User: The target is a thermonuclease family protein from Thalassotalea: MSFSRRFFALLTWLGLSLFSPFLFGNYGSVTVASIVNVYDGDTFRANIAHWPDVIGNNTPIRINAVDTPEIRGKCAAEKQLAIQARDFTREQLLKAELIELRNIERGKYFRLVADVYLDGQSLAQQLLSHGLARPYDGNKRQSWCTGTS

My starting design is this 72-residue minibinder: RRELDDDDLREFGRLLRRRFAEKGLSARNLAIIDAYFSDPPPGPVSEYLDAFVAAQPGYPEAREVYEELQRR

In silico complex, binder last:
């Protein structure tokens, strides 16, 4: 009996998906108009182009699939690397000509979780390749305070 | 606190859309509001809406709609 309601929801979704970017994400391709501030290496606030201000102005964005050290982390090593990651993310965001949010999802709180592309290149991959982030798939986060010295 | 579900989230979006339609927001932007609140968060809806309203002090419509929803 509950399965028939799931069928209706699924069919409604399929009807809306014809040649639609909704097949690749919830909102299609979304562009950032301006950067408001960069909080740490994997989180920033931006003004989203062509969205209503109530949801698009000063919107928190979390970069999907990576974890960076926290600015208010547990040890000096984590805090220092967090500053490097934040400064890197800020520099990359500010120098990019086109900032795209792809595969936008909702975070547990009010923020977007998205794949962030800077002039066609993944910001998450740039963070990983510079040693400023680790892959994150939702499992237990590894401590930044037990790295090899 | 309150046991809100995905239907409540969509109703929040409909109420919010109505407030901005009254303010002359374009049909395209109203549709984006609908789509936004039809996409449920991974956790409790009430925690998401608490955070949304707290993050939007410049948009009292969000708090007003949330208070209306909570009275239902």
């Amino acid at each position: 009996m509950s399965f028939s309601r799931r069928f209706f929801a699924l069919l409604t979704w399929l009807g809306l998906s014809l040649f639609s970017p909704f097949l690749f994400g919830n909102y299609g391709s979304v562009t950032v108009a301006s950067i408001v501030n960069v909080y740490d290496g994997d989180t920033f606030r931006a003004n989203i182009a062509h969205w209503p201000d109530v949801i698009g102005n000063n919107t928190p964005i979390r970069i999907n699939a990576v974890d960076t050290p926290e600015i208010r982390g547990k040890c000096a090593a984590e805090k220092q690397l967090a500053i490097q990651a934040r400064d890197f993310t800020r520099e990359q965001l500010l120098k990019a000509e086109l900032i795209e949010l792809r595969n936008i999802e909702r975070g547990k709180y009010f923020r977007l979780v998205a794949d962030v592309y800077l002039d066609g290149q993944s910001l998450a991959q740039q963070l990983l390749s510079h040693g400023l982030a680790r892959p994150y798939d939702g499992n237990k986060r590894q401590s930044w305070c037990t790295g090899t010295s | 606190r309150r046991e809100l579900d995905d239907d409540d989230l969509r109703e929040f979006g409909r109420l919010l859309r109505r407030r901005f339609a009254e303010k002359g927001l374009s049909a395209r932007n109203l549709a984006i509001i609908d789509a936004y609140f039809s996409d449920p968060p991974p956790g409790p809806v009430s925690e998401y809406l608490d955070a949304f309203v707290a993050a939007q002090p410049g948009y009292p419509e969000a708090r007003e709609v949330y208070e209306e929803l909570q009275r239902r």

How does it sit?

Advisor: Three helices meet two target loops. On the first loop, binder Leu16 and Phe20 touch Val54, while the binder's second helix covers Trp51, Pro52 and Ile55. On the other, binder Tyr36, Asp39 and Tyr48 surround Arg106, and the third helix lies against Tyr109 and Phe110. All structures and binding outcomes here are computed, not measured.

User: Take Leu16→Ile + Ile32→Phe + Phe52→Trp. Leu16 touches target Val54, Ile32 touches Trp51 and Pro52, and Phe52 touches Val54, Ile55 and Phe110. Where does this variant land relative to the start?

Advisor: Far below it in predicted binding, with no reliable pose. Two larger rings may crowd the interface, but no mutation can be singled out.

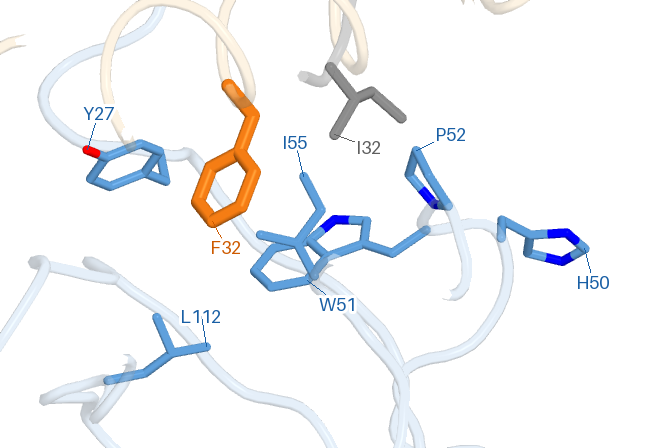
Ile32→Phe near target Trp51 and Pro52, with the old side chain gray, the new one orange and target residues blue. Here and below, any dashes link polar atoms that lie close in one sampled model; the text goes by what most predictions agree on, which may be fewer bonds.

User: Leu16→Val + Arg28→His + Ile32→Val shortens two of those nonpolar contacts and replaces an arginine that hydrogen-bonds to target His50's backbone. Would ordering it give me a better binder?

Advisor: No, a much worse one is predicted, again without a trustworthy placement. The valines may fall short of the target's hydrophobic loop.

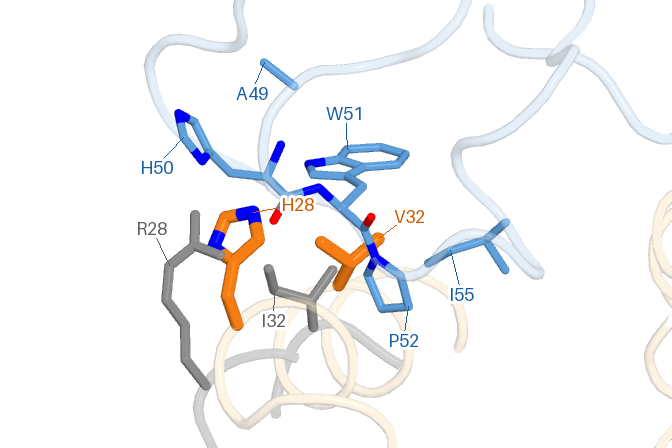
Ile32→Val and Arg28→His, overlaid on the earlier pose near target His50, Trp51 and Pro52.

User: In Phe20→Tyr + Ile32→Leu, the old residues touch target Val54 and the Trp51–Pro52 pair, respectively. Weaker binding, or stronger?

Advisor: Stronger, by prediction, so this becomes the working design. Tyr20 stays on Val54, and Leu32 keeps both partners while adding Ile55. Leucine branches farther from the backbone than isoleucine, which may suit both the helix and this surface, though Tyr20 could contribute too.

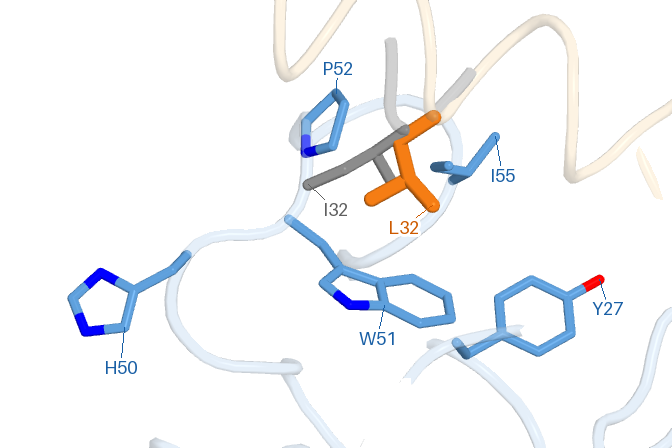
Ile32→Leu beside target Trp51, Pro52 and Ile55.

User: Next is Ile33→Thr + Asp39→Asn. Ile33 rests on target Pro52, while Asp39 now hydrogen-bonds to Tyr27 and, through its backbone, Arg106. The consequence?

Advisor: Decline, predicted to be steep, with no dependable pose. A polar threonine plausibly makes a poor cover for the proline ring, although the charge removed at 39 may also matter.

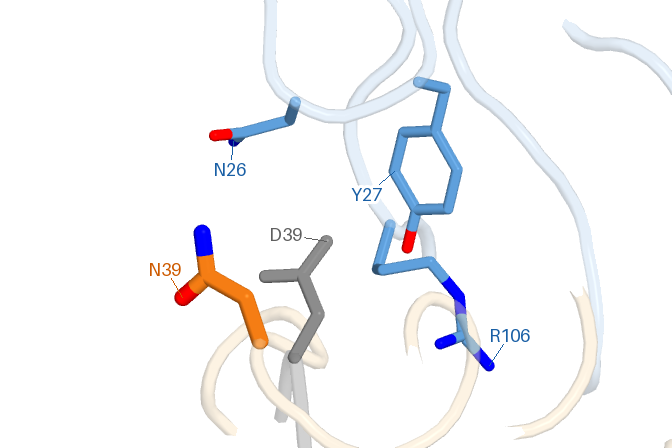
Asp39→Asn, overlaid on the earlier pose near target Tyr27 and Arg106.

User: With Phe37→Trp + Tyr48→Glu, Phe37 touches target Ile55, and Tyr48 lies against Arg106, Tyr109 and Phe110, hydrogen-bonding to the arginine. Where does that land?

Advisor: Below the working design, as modelled. Trp37 adds Phe110, and Glu48 bonds to Tyr109's backbone, but it lets go of Arg106 despite their opposite charges. A broad ring probably serves this spot better than an acid.

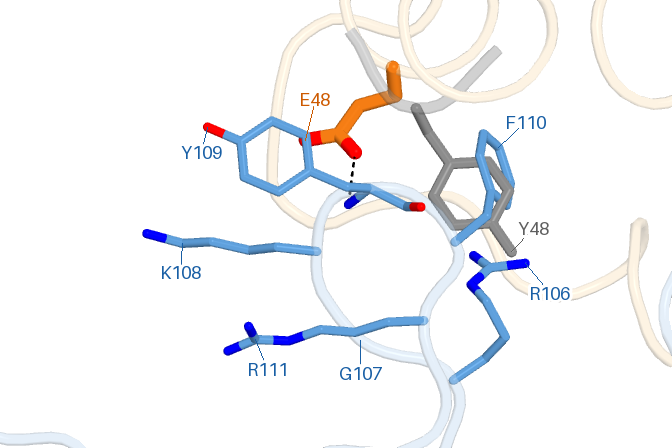
Tyr48→Glu near target Arg106, Tyr109 and Phe110.

User: Asp39→Gln + Tyr48→Phe + Phe52→Leu alters two partners of target Arg106 and the ring spanning Val54, Ile55 and Phe110. Is it worth ordering?

Advisor: No, it is predicted to bind worse. Gln39 keeps only the backbone bond to Arg106, Phe48 packs as before without the hydrogen bond, and Leu52 reaches only Phe110. The losses may add up.

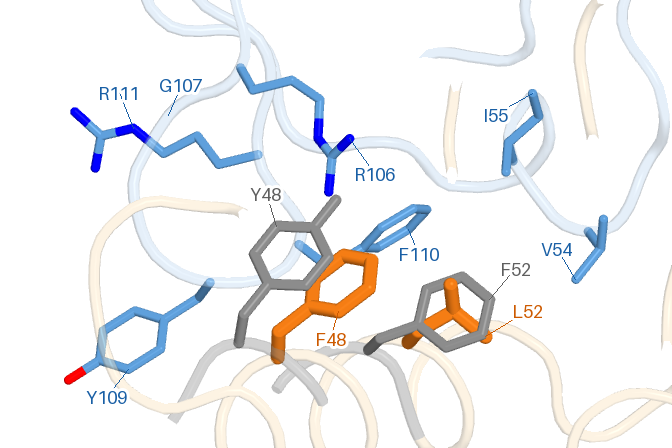
Tyr48→Phe and Phe52→Leu near target Val54, Ile55, Arg106 and Phe110.

User: Consider Tyr36→Phe + Asp39→Gln + Gln56→Arg. Tyr36 touches target Trp51, Ile55 and Arg106, Asp39 holds Tyr27 and Arg106, and Gln56 bonds to Asn57's backbone. Weaker or stronger?

Advisor: Stronger is the prediction, and all three carry forward. Phe36 adds Phe110 and Leu112, while Gln39 only grazes Arg106. Arg56 touches Phe110 and bonds to the backbones of Val54, Asn57 and Asn58. Arginine's several hydrogen-bond donors suit exposed backbone carbonyls, perhaps outweighing the like charge of nearby target Arg45.

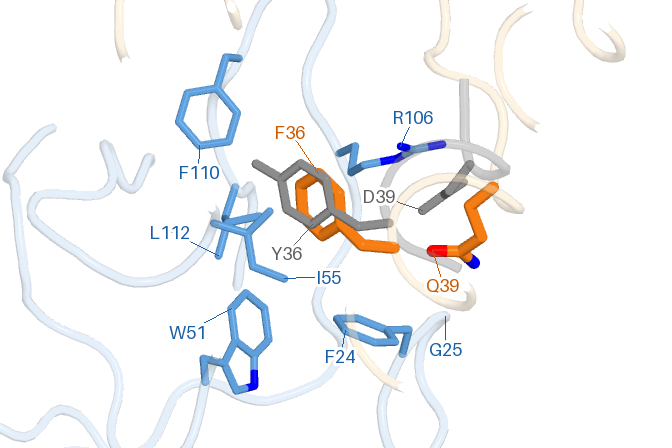
Tyr36→Phe and Asp39→Gln near target Trp51, Arg106, Phe110 and Leu112.

User: Now Asn29→Phe + Ile33→Val + Phe36→Tyr. Asn29 touches target Pro52, Ile33 covers Pro52 and Val54, and Phe36 has that broad patch from Trp51 to Leu112. One word?

Advisor: Decline, and a large one in the predictions. Phe29 spreads over Trp51, Pro52 and Ile55, but Val33 loses both partners and Tyr36 leaves Trp51 and Ile55. The bulky ring at 29 may be displacing its neighbours.

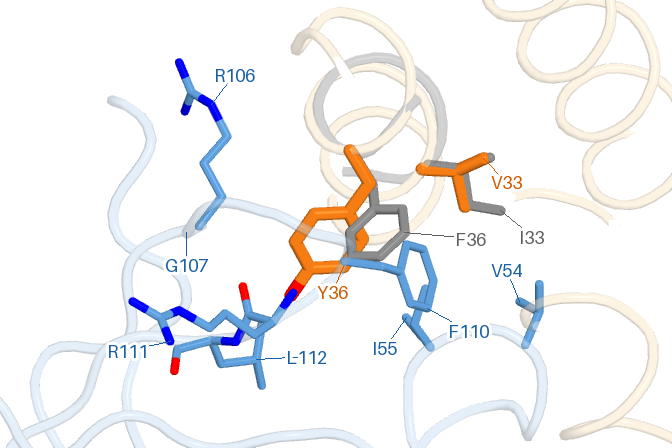
Phe36→Tyr and Ile33→Val near target Val54, Ile55 and Arg106, with the old binder overlaid on the new pose.

User: Where does Leu9→Tyr + Leu16→Met + Phe36→Lys land? Leu9 has no regular target contact, Leu16 touches target Val54, and Phe36 fills the patch beside Arg106.

Advisor: Far below the working design, with no convincing complex predicted. Lysine would put a positive charge among hydrophobic groups and next to an arginine, a likely but unproven cause.

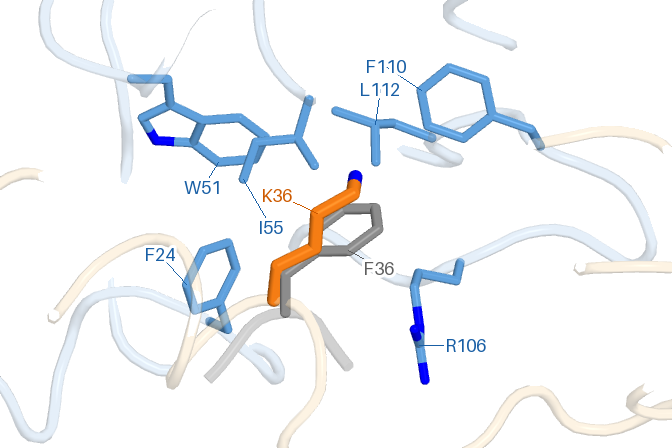
Phe36→Lys, overlaid on the earlier pose near target Trp51, Ile55 and Arg106.

User: For Gln39→Met + Tyr48→His + Ala51→Leu, Gln39 grazes target Arg106, Tyr48 touches Tyr109 and Phe110, and Ala51 touches Tyr109. Would this be a better purchase?

Advisor: No, the predicted binding is worse. Met39 gains a hold on Arg106 and His48 keeps both partners, but Leu51 hardly meets Tyr109. The binder shifts, pulling Phe36 off target Trp51. There may be little room at 51 beyond a methyl group.

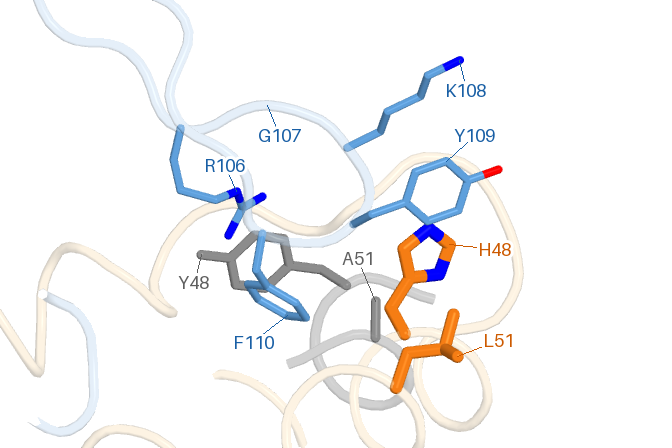
Tyr48→His and Ala51→Leu beside target Tyr109 and Phe110.

User: Ile33→Gln + Phe52→His + Arg56→His changes three partners of target Val54, including the arginine holding the loop's backbone. Weaker or stronger?

Advisor: Much weaker is expected, and no pose is credible. Two nonpolar contacts turn polar, and histidine probably cannot reproduce arginine's reach or its several bonds.

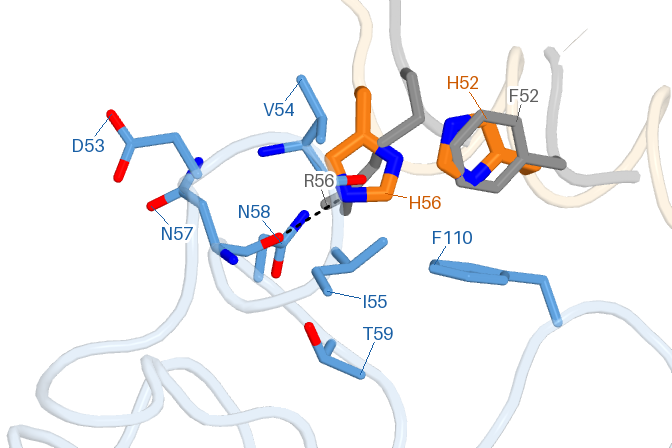
Arg56→His and Phe52→His near target Val54, Asn57, Asn58 and Phe110.

User: In Pro40→His + Tyr59→Ser, Pro40 brushes target Arg106, while Tyr59 covers Asp53 and Val54 and bonds to Asn57. Your verdict?

Advisor: Decline, computed to be severe. His40 finds no lasting partner, and Ser59 scarcely reaches Val54. Losing the tyrosine's cover seems the likelier cause, though removing proline could also loosen the binder's loop.

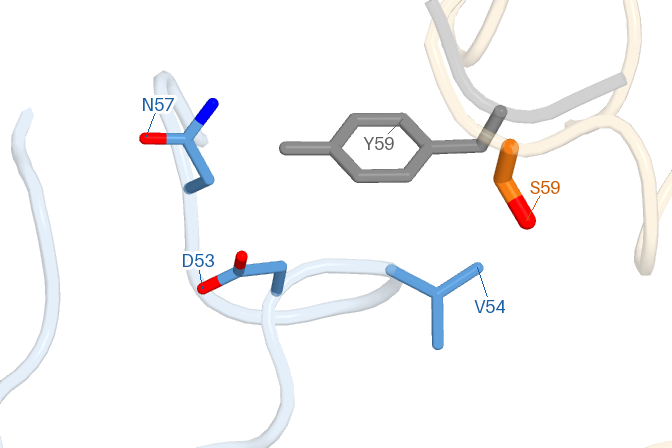
Tyr59→Ser near target Asp53, Val54 and Asn57.

User: Take Asn29→Ser + Phe36→Tyr + Pro42→Ala. Asn29 touches target Pro52, Phe36 occupies the hydrophobic patch by Arg106, and Pro42 rests on Gly107 and Lys108. Where does it land?

Advisor: Above the working design in the predictions, so it takes over. Ser29 stays on Pro52, and Tyr36 keeps the patch apart from Phe110. Ala42 makes a backbone-to-backbone hydrogen bond with Gly107, plausibly using the amide hydrogen that proline lacks. Binder Gln39 also gains bonds to Tyr27 and Ile104's backbone. Evidently tyrosine at 36 is acceptable with these neighbours.

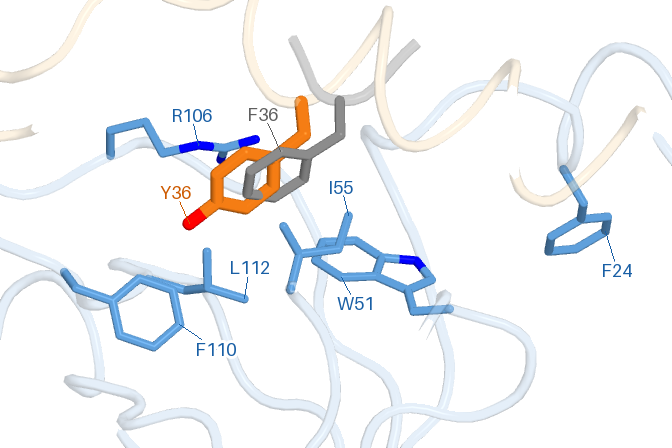
Phe36→Tyr among target Trp51, Ile55, Arg106 and Leu112.

User: Should I order Ser29→Trp + Phe52→Trp + Tyr59→Ile? Ser29 touches target Pro52, Phe52 spans Val54, Ile55 and Phe110, and Tyr59 covers Asp53 and Val54.

Advisor: No, it is predicted to be far worse. Trp29 reaches Tyr27, Trp51, Pro52 and Ile55, but the binder moves, and its Leu32 and Ile33 both leave Pro52. Trp52 keeps only Val54, which Ile59 loses. As with phenylalanine, bulk at 29 seems to gain contacts at its neighbours' expense.

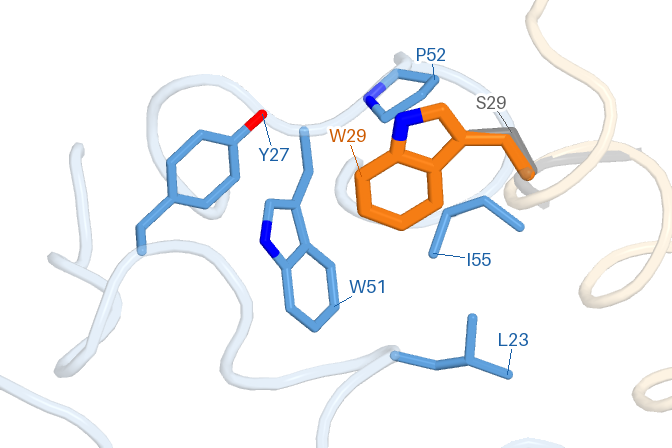
Ser29→Trp near target Tyr27, Trp51 and Pro52, with the old binder overlaid on the new pose.

User: Next, Arg28→Gly + Gln39→Asp + Tyr59→Leu. Arg28 now just skims target His50, Gln39 bonds to Tyr27, Arg106 and Ile104's backbone, and Tyr59 covers Asp53 and Val54. Weaker or stronger?

Advisor: Weaker, according to the model. Asp39 forms a salt bridge with Arg106 and keeps Tyr27 but loses Ile104. Leu59 retains only Val54, and Gly28 has no steady contact and may destabilize its helix. The salt bridge apparently cannot offset the rest.

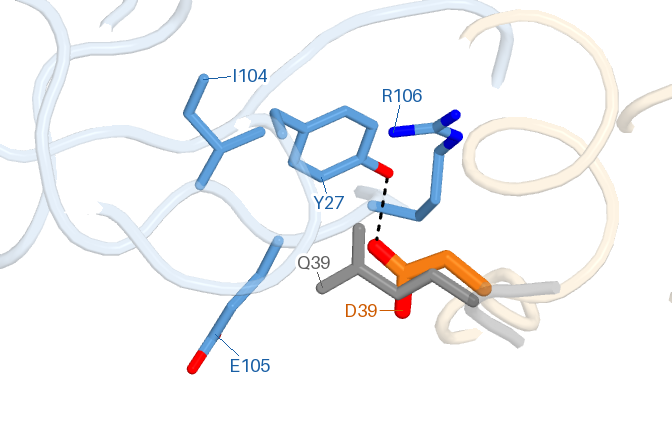
Gln39→Asp near target Tyr27, Ile104 and Arg106.

User: In Tyr20→Phe + Ala35→Arg + Tyr36→Phe, Tyr20 touches target Val54, Ala35 touches Tyr27, and Tyr36 meets Trp51, Ile55, Arg106 and Leu112. In a word?

Advisor: Decline, as predicted. Phe20 stays on Val54, Arg35 trades Tyr27 for a bond to Asn26's backbone, and Phe36 swaps Trp51 for Tyr27 and Phe110. Binder Ala42 loses Gly107 and Gln39 loses Ile104, so a looser grip on that target loop may be responsible.

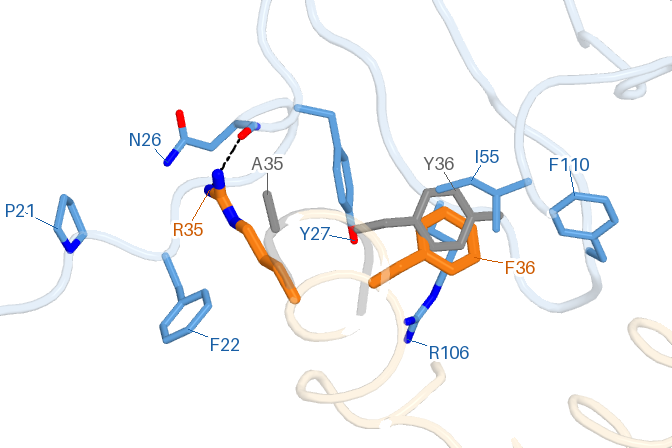
Tyr36→Phe and Ala35→Arg near target Asn26, Tyr27, Arg106 and Phe110.

User: Where does Arg19→Ala + Tyr36→Gln + Arg72→Gln land? Neither arginine regularly touches the target, whereas Tyr36 sits in that hydrophobic patch.

Advisor: Below the working design, by computation. Positions 19 and 72 stay out of contact. Gln36 touches target Ile55 and Phe110 and forms backbone bonds with Tyr27 and Arg106, but gives up Trp51 and Leu112. Losing the ring is the likeliest explanation.

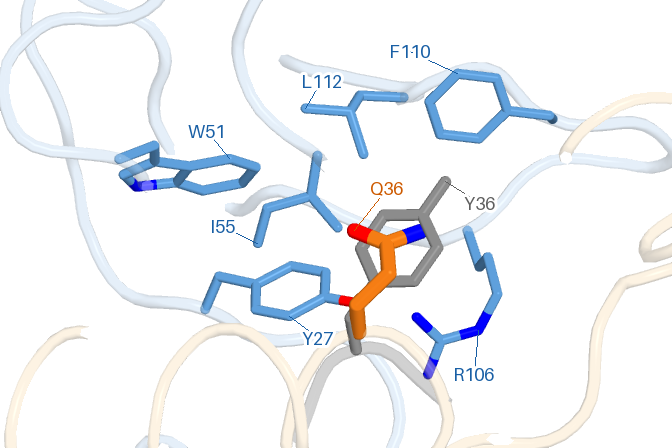
Tyr36→Gln near target Trp51, Ile55, Arg106 and Leu112.

User: With Arg28→Gln + Ala51→Phe + Arg56→Phe, Arg28 skims target His50, Ala51 touches Tyr109, and Arg56 bonds to the backbones of Val54, Asn57 and Asn58. Would ordering it get me a better binder?

Advisor: No, a far worse one is expected. Gln28 has no stable partner, and Phe51 still touches only Tyr109. Phe56 lies against Val54, Asn57 and Phe110, but its ring cannot donate those hydrogen bonds, which probably costs more than easing the repulsion from target Arg45 gains.

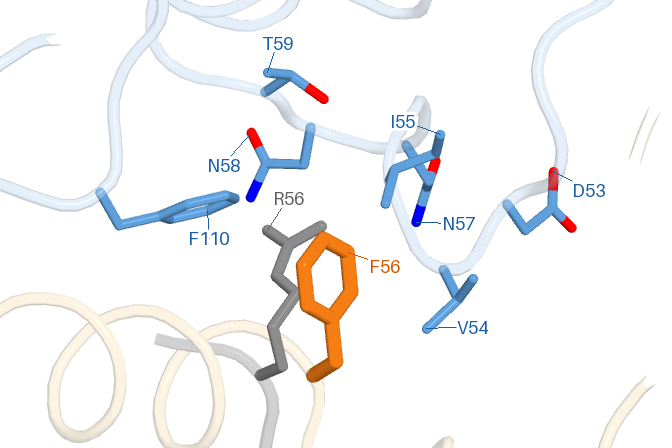
Arg56→Phe near target Val54, Asn57, Asn58 and Phe110.

User: Consider Tyr20→Phe + Glu47→Ser + Phe52→Leu. Tyr20 touches target Val54, Glu47 forms a salt bridge with Lys108, and Phe52 spans Val54, Ile55 and Phe110. Weaker or stronger?

Advisor: Probably neither; predicted binding is roughly equal, and the working design stays. Phe20 keeps Val54, Ser47 loses the bridge, and Leu52 touches only Phe110. Binder Arg56 now packs against Val54, perhaps compensating. The hydroxyl, the salt bridge and the ring at 52 all look dispensable here.

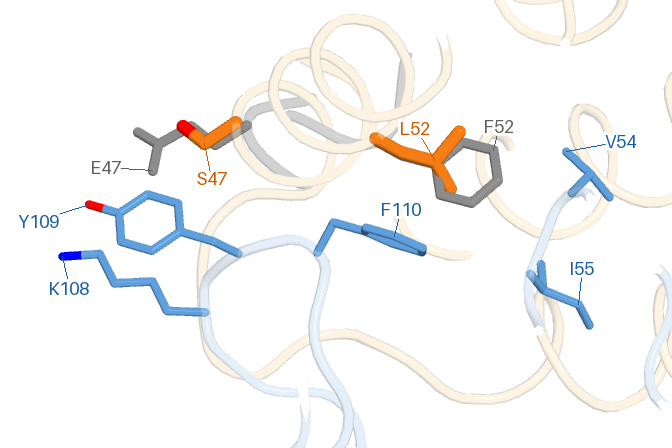
Phe52→Leu and Glu47→Ser near target Val54, Ile55, Lys108 and Phe110.

User: Which design is best overall?

Advisor: The one carrying Phe20→Tyr + Asn29→Ser + Ile32→Leu + Asp39→Gln + Pro42→Ala + Gln56→Arg, with Tyr36 restored. It has a confidently modelled interface and is predicted to bind far better than the start.

Its sequence is: RRELDDDDLREFGRLLRRRYAEKGLSARSLALIDAYFSQPPAGPVSEYLDAFVAARPGYPEAREVYEELQRR

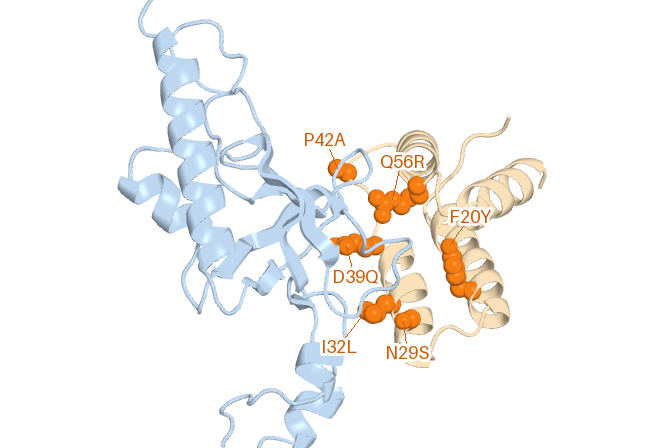
The whole final complex, with the target pale blue, the binder pale orange and side chains that differ from the start as orange spheres.

User: What does this target want from a binder?

Advisor: Mutations came in groups, so single-position preferences are inferences. The predictions favor close nonpolar cover over target Trp51, Pro52, Val54 and Ile55, from binder Leu16, Leu32 and Ile33, with aromatic rings at 20, 36 and 59. Binder Tyr48 and Phe52 cover target Phe110, with leucine sometimes tolerated at 52.

They also favor hydrogen bonds to the target's loop backbones: binder Arg56 to Val54, Asn57 and Asn58, Gln39 to Ile104, and Ala42 to Gly107. Salt bridges appear less important.

Keep binder positions 29 and 51 small. Avoid shorter or polar replacements at 33, lysine or glutamine at 36, tryptophan or histidine at 52, rings at 56, and removing the ring at 59.